Student: The target is a universal stress protein family protein from Bermanella: MINRILFATDLGIYNPYLMSQLSVLAHSTGARVDLVHAIEPMGVFAESILSIYMTPDDQKHLRNSGMPQVMEHIRQQVLDSLKVEIDEMPNKFTISDVIVEIGPPSDIIIKHARQCRSDLIVIGSHSGQGDGEAMIGSVAGKVLRKASVPVYFLPTACLREGL
The starting minibinder is: SLKFLFLYNFAMKLDLVEKHGLDIEEEFDEFFEEYEDYIDNNPELSEEEKEEMRELIEEMRELVKEIKEQ

Co-folded model of the target and the binder:
């Protein structure tokens, strides 16, 4: 019996569709869902580009506070954006927790699946056809090797054909 | 907001390109095309929101060109 689902979102352009597909599964099982997004640590250059588009007050605060707080501010903005996306969903389902954490994605996904006692891990597949090195994606592969519960992939290839 | 999530994904892509020595032009051509298709075909966006996103995408295309020129 599936009662608790952990959904690992990549926050890509297919996320609204993937959450719509997840809602069908959640309603049919009566399960509640925990959402997790892992932010891989960025290098200084990528952090700097993203920080340029923060508000002027945020930019001044970050300069005065130093680099260690840049990633925490980004983490909070990602969390706020995800919560807005959830609130705007047309087909709502029971969401128990929304987690955004900085660190290695497979470790974060496995950690929260254990802590939440998830019965199922759900991951959207990356369909980078022709990438060669990301046919299933390295995060998904690591999760499969480490998970103690079933892992359910939501395919994205058909989404490219019919958005 | 869609603007912030776009910028977040742009920064993540830029980090991957740099970290793995990928072809910046090829990777970002695909990235921008995907977002343009998503925006153009999204019925939930107003024409004003679509235009705001197109302007932001154009700004990021120029930034990628500047990075490539270094």

Tutor: All structures and effects here come from computation, so they are plausible but untested predictions.

Student: What happens to binding when the binder takes Y to E at position 8 and E to D at position 34?

Tutor: It likely drops sharply, and the starting design remains our template. Binder Y8 hydrogen-bonds to target H37 amid hydrophobic I39, M42, I74 and V78, while binder E34 forms a salt bridge with target R160. The candidate cannot be placed reliably. A charge in that greasy pocket is a plausible cause, though both mutations arrive together.

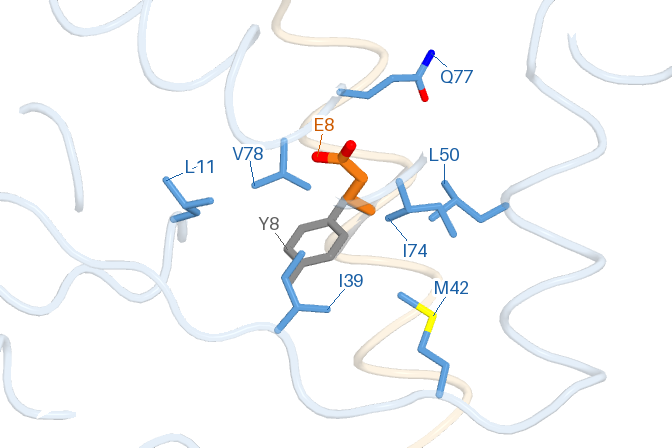
Y to E at position 8, overlaid on the earlier pose near target I39, M42 and V78, with the old side chain gray, the new orange and target residues blue. Throughout, dashed lines are the polar contacts of just the one model drawn; the text goes by what most predictions agree on, which may be fewer bonds.

Student: True or false: L to D at position 5, E to Y at 18 and K to V at 19 change binding very little.

Tutor: False; predicted binding deteriorates badly, with no trustworthy pose. The template's L5 rests against target S81, while its E18 and K19 only graze the target. Burying aspartate at position 5 may be the trouble.

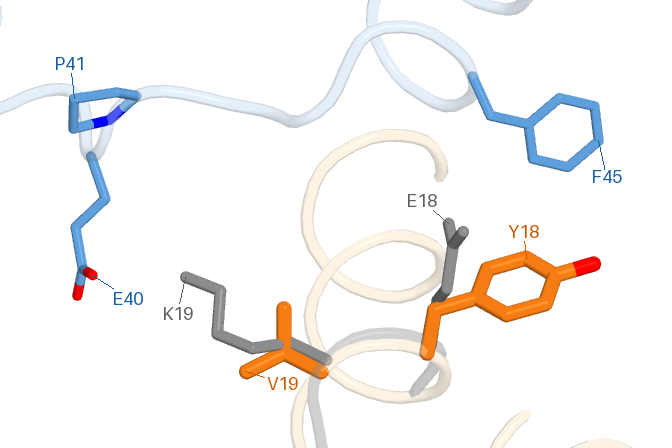
E to Y at 18 and K to V at 19, overlaid on the earlier pose near target E40, P41 and F45.

Student: Is it true that M to R at position 12 would leave binding unaffected?

Tutor: No, modelled binding rises, and this becomes the template. On the binder's first helix, methionine lies against target E40 and M42; arginine instead hydrogen-bonds to the backbone of target D10. A long hydrogen-bond donor seems to suit this acidic neighborhood.

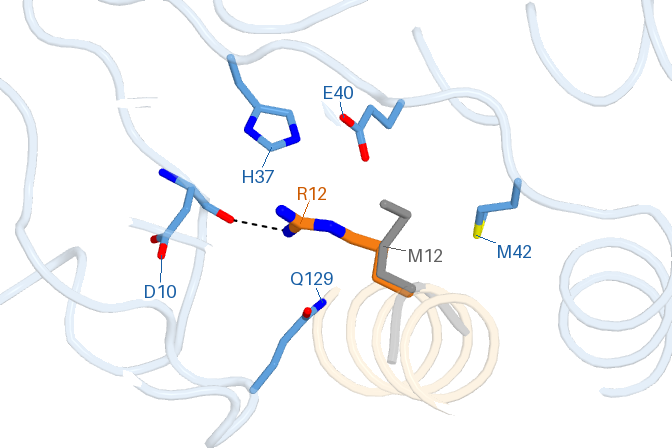
M to R at 12, with target D10, E40 and M42.

Student: What does N to L at position 9 do?

Tutor: Binding likely goes down. Asparagine hydrogen-bonds to the backbone of target L11. Leucine touches target L11 and G12 but cannot make that bond, probably leaving a polar backbone group unpartnered.

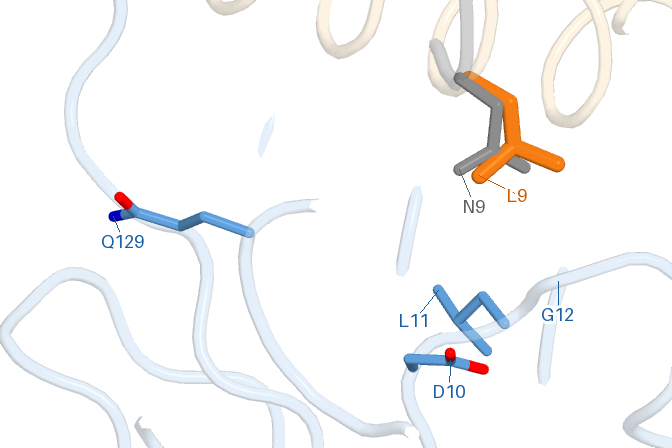
N to L at 9, with target L11 and G12.

Student: True or false: D to V at position 15 makes little difference.

Tutor: True, as predicted, so the template stays. Valine keeps the contact with target M42 and gives up a hydrogen bond to the target's G43 backbone, which appears dispensable.

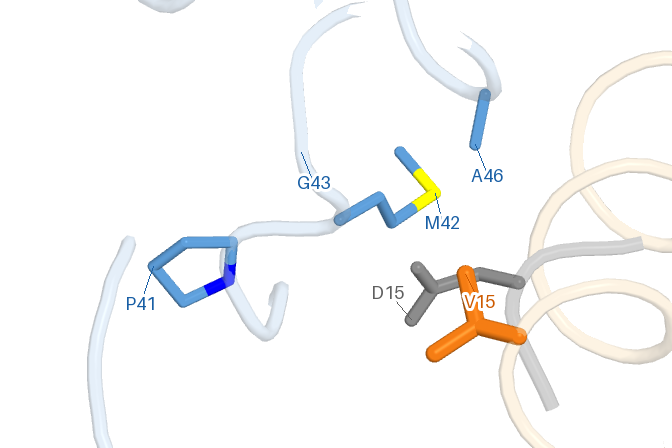
D to V at 15, with target M42 and G43.

Student: Would F to L at position 4 with Y to F at 8 leave binding unaffected?

Tutor: No, expected binding falls steeply, and no dependable pose emerges. The template's F4 sits against target Q77 and V78. Phenylalanine at 8 lacks the hydroxyl for bonding to target H37, a possible cause that I cannot separate from the other mutation.

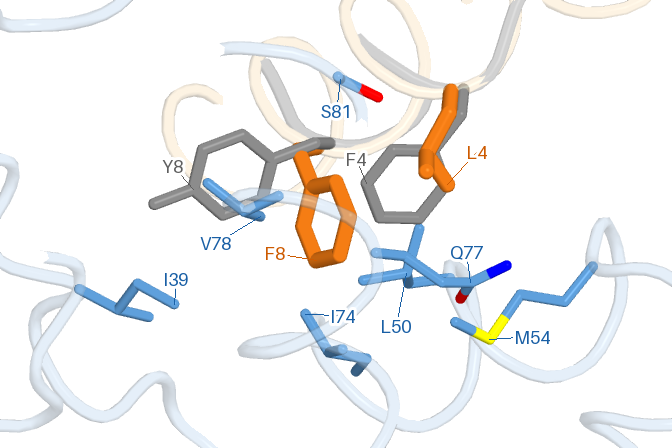
F to L at 4 and Y to F at 8, overlaid on the earlier pose near target I39, Q77 and V78.

Student: What happens with F to Y at position 10?

Tutor: Binding likely stays put. Either ring leans on target I49, and the added hydroxyl finds no target partner.

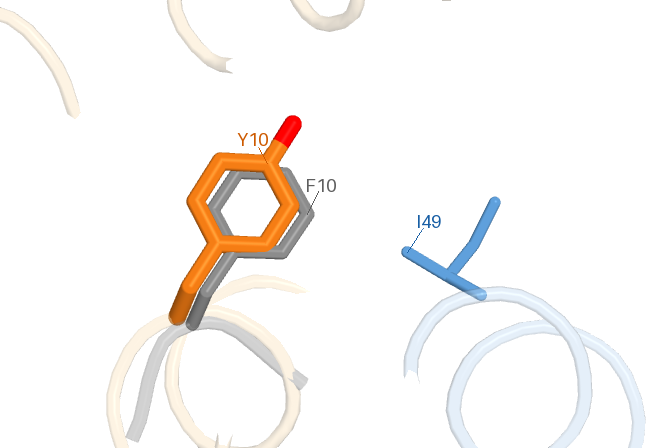
F to Y at 10, with target I49.

Student: True or false: D to Y at position 15 hardly changes binding.

Tutor: True, according to the predictions. Tyrosine still touches target M42 and trades the bond to target G43 for one to E40. Even a bulky ring fits here, without evident benefit.

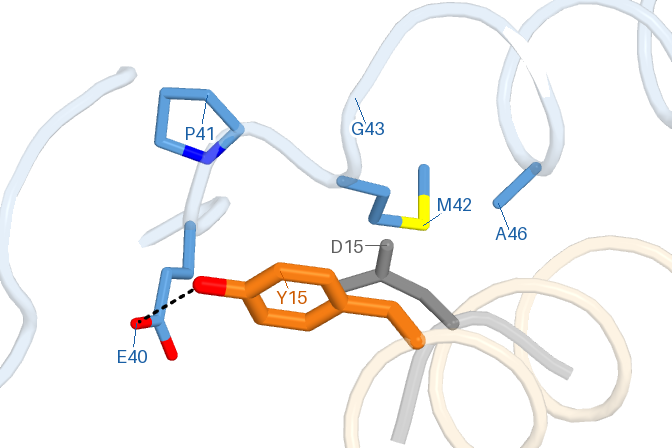
D to Y at 15, with target E40, M42 and G43.

Student: Is binding indifferent to S to K at position 1?

Tutor: Yes, predicted binding is essentially unaffected. A backbone hydrogen bond to target S81 gives way to a salt bridge with target E88. At the binder's tip, water probably competes with either interaction.

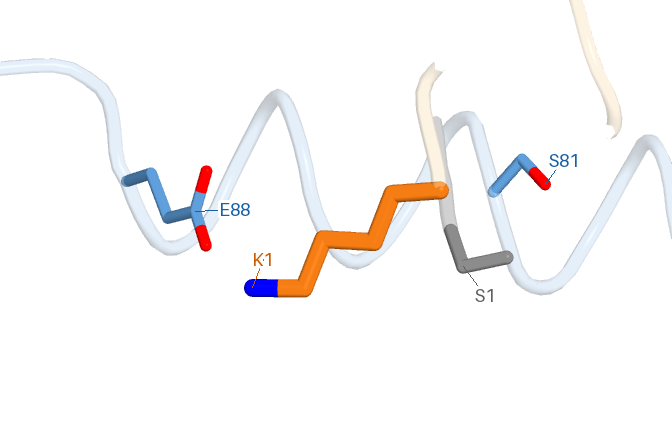
S to K at 1, with target S81 and E88.

Student: What follows from A to E at position 11?

Tutor: Binding likely weakens. Alanine nestles against target M42 and L50. Glutamate hydrogen-bonds to target S48, but brings a charge among hydrophobic M42, F45 and I49. Binder L7 and E59 also lose touch with target Y53, suggesting that the larger side chain disturbs the fit.

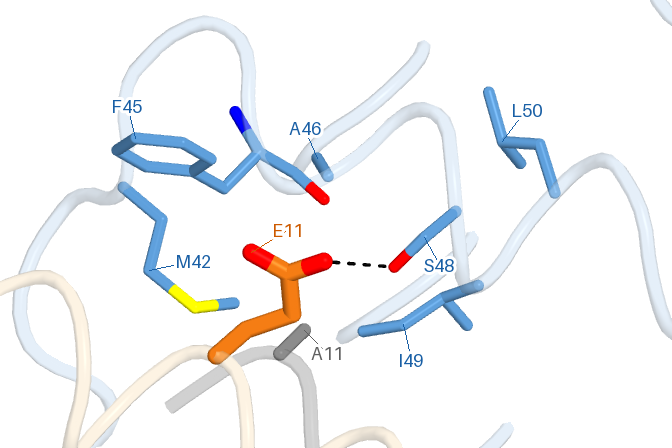
A to E at 11, with target M42, F45, S48, I49 and L50.

Student: True or false: F to W at position 10 matters very little.

Tutor: True; computed binding holds level. The larger ring still reaches only target I49, so the extra surface seems to go unused.

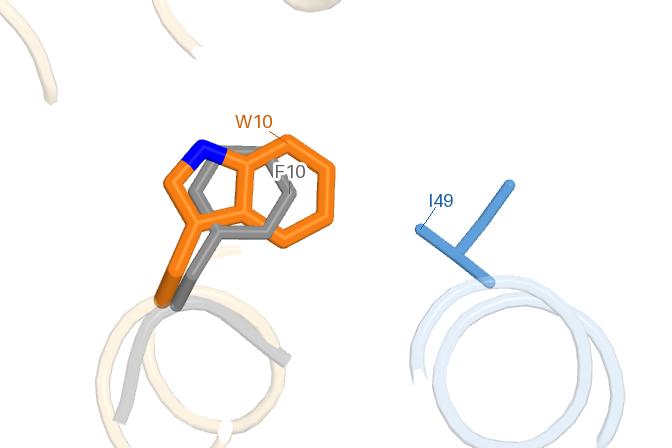
F to W at 10, with target I49.

Student: Would Y to E at position 8 with E to N at 34 leave binding as it is?

Tutor: No, modelled binding plummets, and the pose is uncertain. The template's E34 touches target I13, while its Y8 bonds to target H37. Every candidate replacing Y8 has fared this badly, which implicates the tyrosine, although it never changes alone.

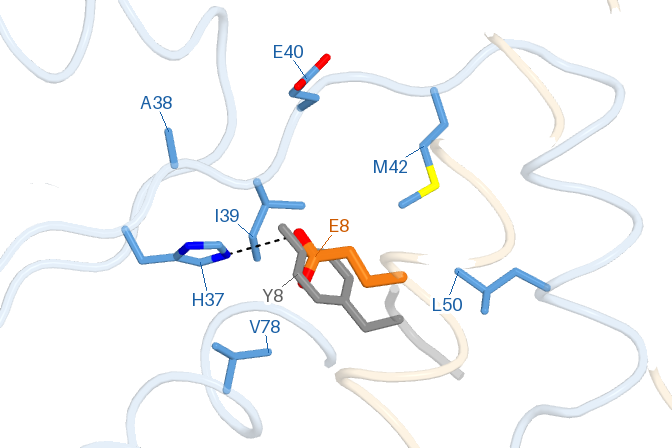
Y to E at 8, with target H37, I39 and V78.

Student: What about R to L at position 12 with L to I at 16?

Tutor: Binding likely declines. Position 12 swaps its bond to the target's D10 backbone for contact with M42, and position 16 shifts from target M135 to Q129. Leucine resembles the original methionine, which fits a preference for arginine, though isoleucine may contribute.

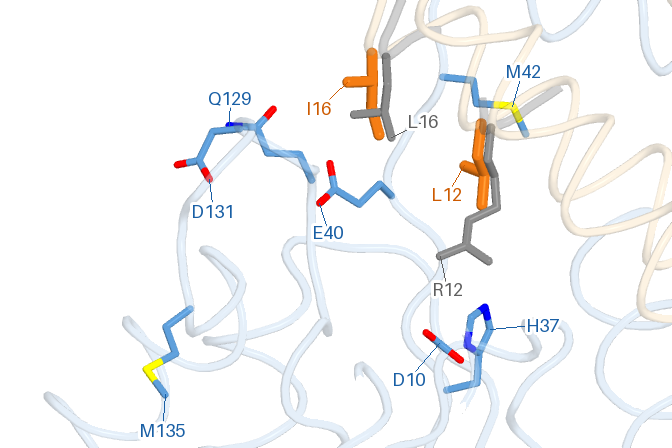
R to L at 12 and L to I at 16, with target D10, M42, Q129 and M135.

Student: True or false: L to F at position 5 with E to K at 59 changes little.

Tutor: False; predicted binding improves, and both mutations enter the template. Phenylalanine keeps leucine's contact with target S81 and also reaches L11, while binder F4, L7 and Y8 gain contacts. On the third helix, lysine only brushes target Y53, where glutamate rested. Fuller hydrophobic packing is a reasonable explanation, but neither mutation is isolated.

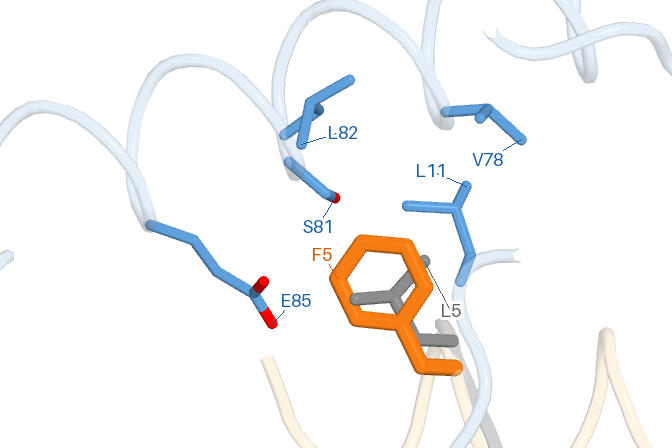
L to F at 5, with target L11 and S81.

Student: Is it true that N to Q at position 9 would have no effect?

Tutor: No, binding is expected to drop. Glutamine keeps the bond to the target's L11 backbone and adds one to D10, so hydrogen bonds do not explain the loss. Binder F4 leaves target S81, perhaps because the longer side chain nudges the helix.

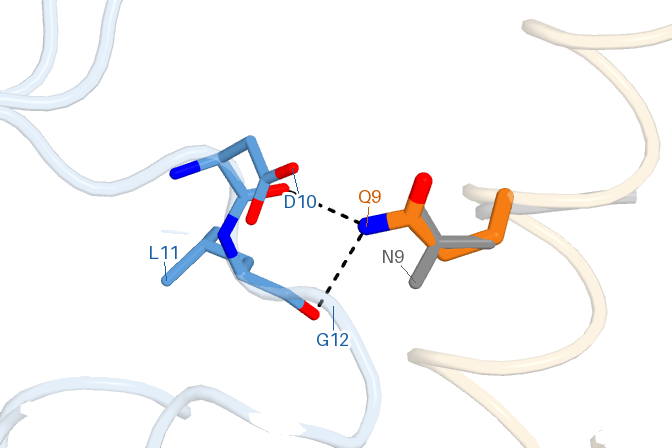
N to Q at 9, with target D10 and L11.

Student: What happens with F to V at position 4, D to S at 15 and E to R at 18?

Tutor: Binding likely goes up, and all three join the template. Valine gives up target Q77 but keeps M54, V78 and S81. Serine bonds to the target's M42 backbone instead of G43, and arginine lies against target F45, which glutamate only skimmed. Binder F5 also reaches target L82. The helix may sit more snugly, but no single mutation can take the credit.

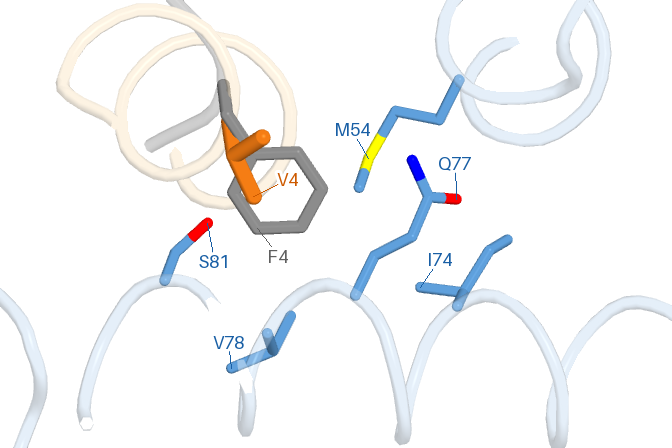
F to V at 4, with target M54, Q77, V78 and S81.

Student: True or false: H to D at position 20 barely alters binding.

Tutor: True, in the predictions. Histidine scarcely reaches target M135 and aspartate has no lasting contact, so little seems at stake.

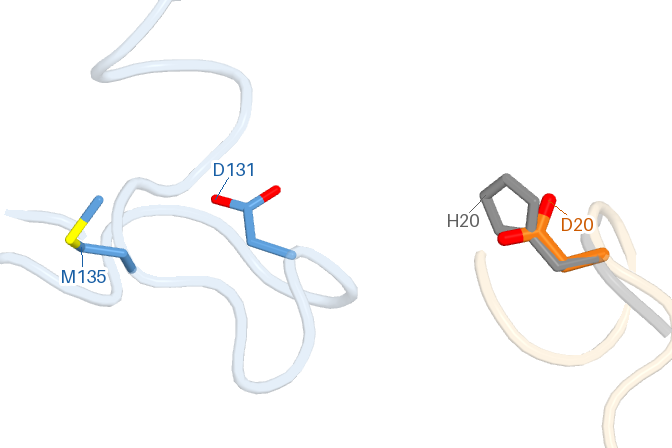
H to D at 20, with target D131 and M135.

Student: Would L to Y at position 16 with R to E at 18 leave binding unaffected?

Tutor: Yes, modelled binding is essentially unchanged. Tyrosine loses leucine's contact with target M135, while glutamate lies against target F45 as arginine does. Binder E34 pairs with target R160 again, which may compensate, but neither L16 nor R18 looks essential.

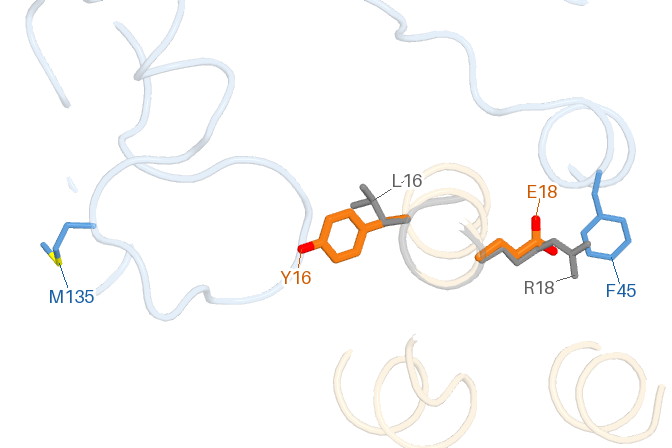
L to Y at 16 and R to E at 18, with target F45 and M135.

Student: Which design is best overall?

Tutor: The template carrying V4, F5, R12, S15, R18 and K59. It has a confidently modelled interface and is predicted to bind far better than the start: SLKVFFLYNFARKLSLVRKHGLDIEEEFDEFFEEYEDYIDNNPELSEEEKEEMRELIEKMRELVKEIKEQ

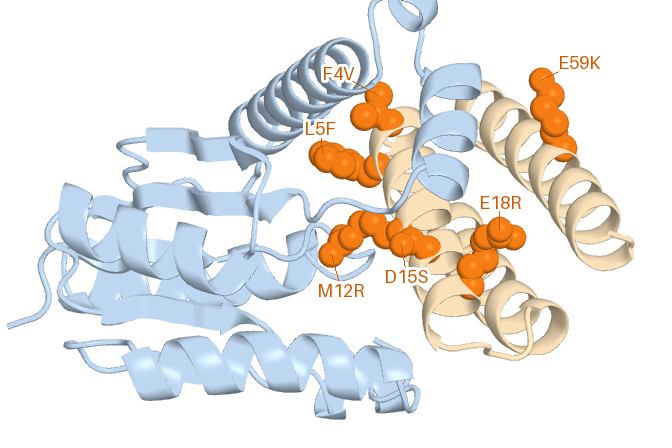
The whole final complex, with the target pale blue, the binder pale orange and side chains that differ from the start as orange spheres.

Student: What does this target want from a binder?

Tutor: The predictions favor a first helix with a hydrophobic face and well-placed hydrogen bonds. They favor tyrosine at 8 for target H37 and its greasy surroundings, asparagine at 9 for the target's L11 backbone, and arginine at 12 for its D10 backbone. Small alanine suits position 11, beside target L50. Valine at 4 and phenylalanine at 5 fit the stretch around target V78 and S81, though their support comes from combined mutations.

Binder L7, L14, M60, L63 and I67 cover the target's helical patch of F45, I49 and Y53, and binder Y35 and Y38 meet target I13, but none is varied here. Position 10 accepts different aromatic rings, and positions 1, 15 and 20 look tolerant. The predictions argue against lengthening position 9 or making it hydrophobic, against glutamate at 11 and, less directly, against acidic residues at 5 or 8.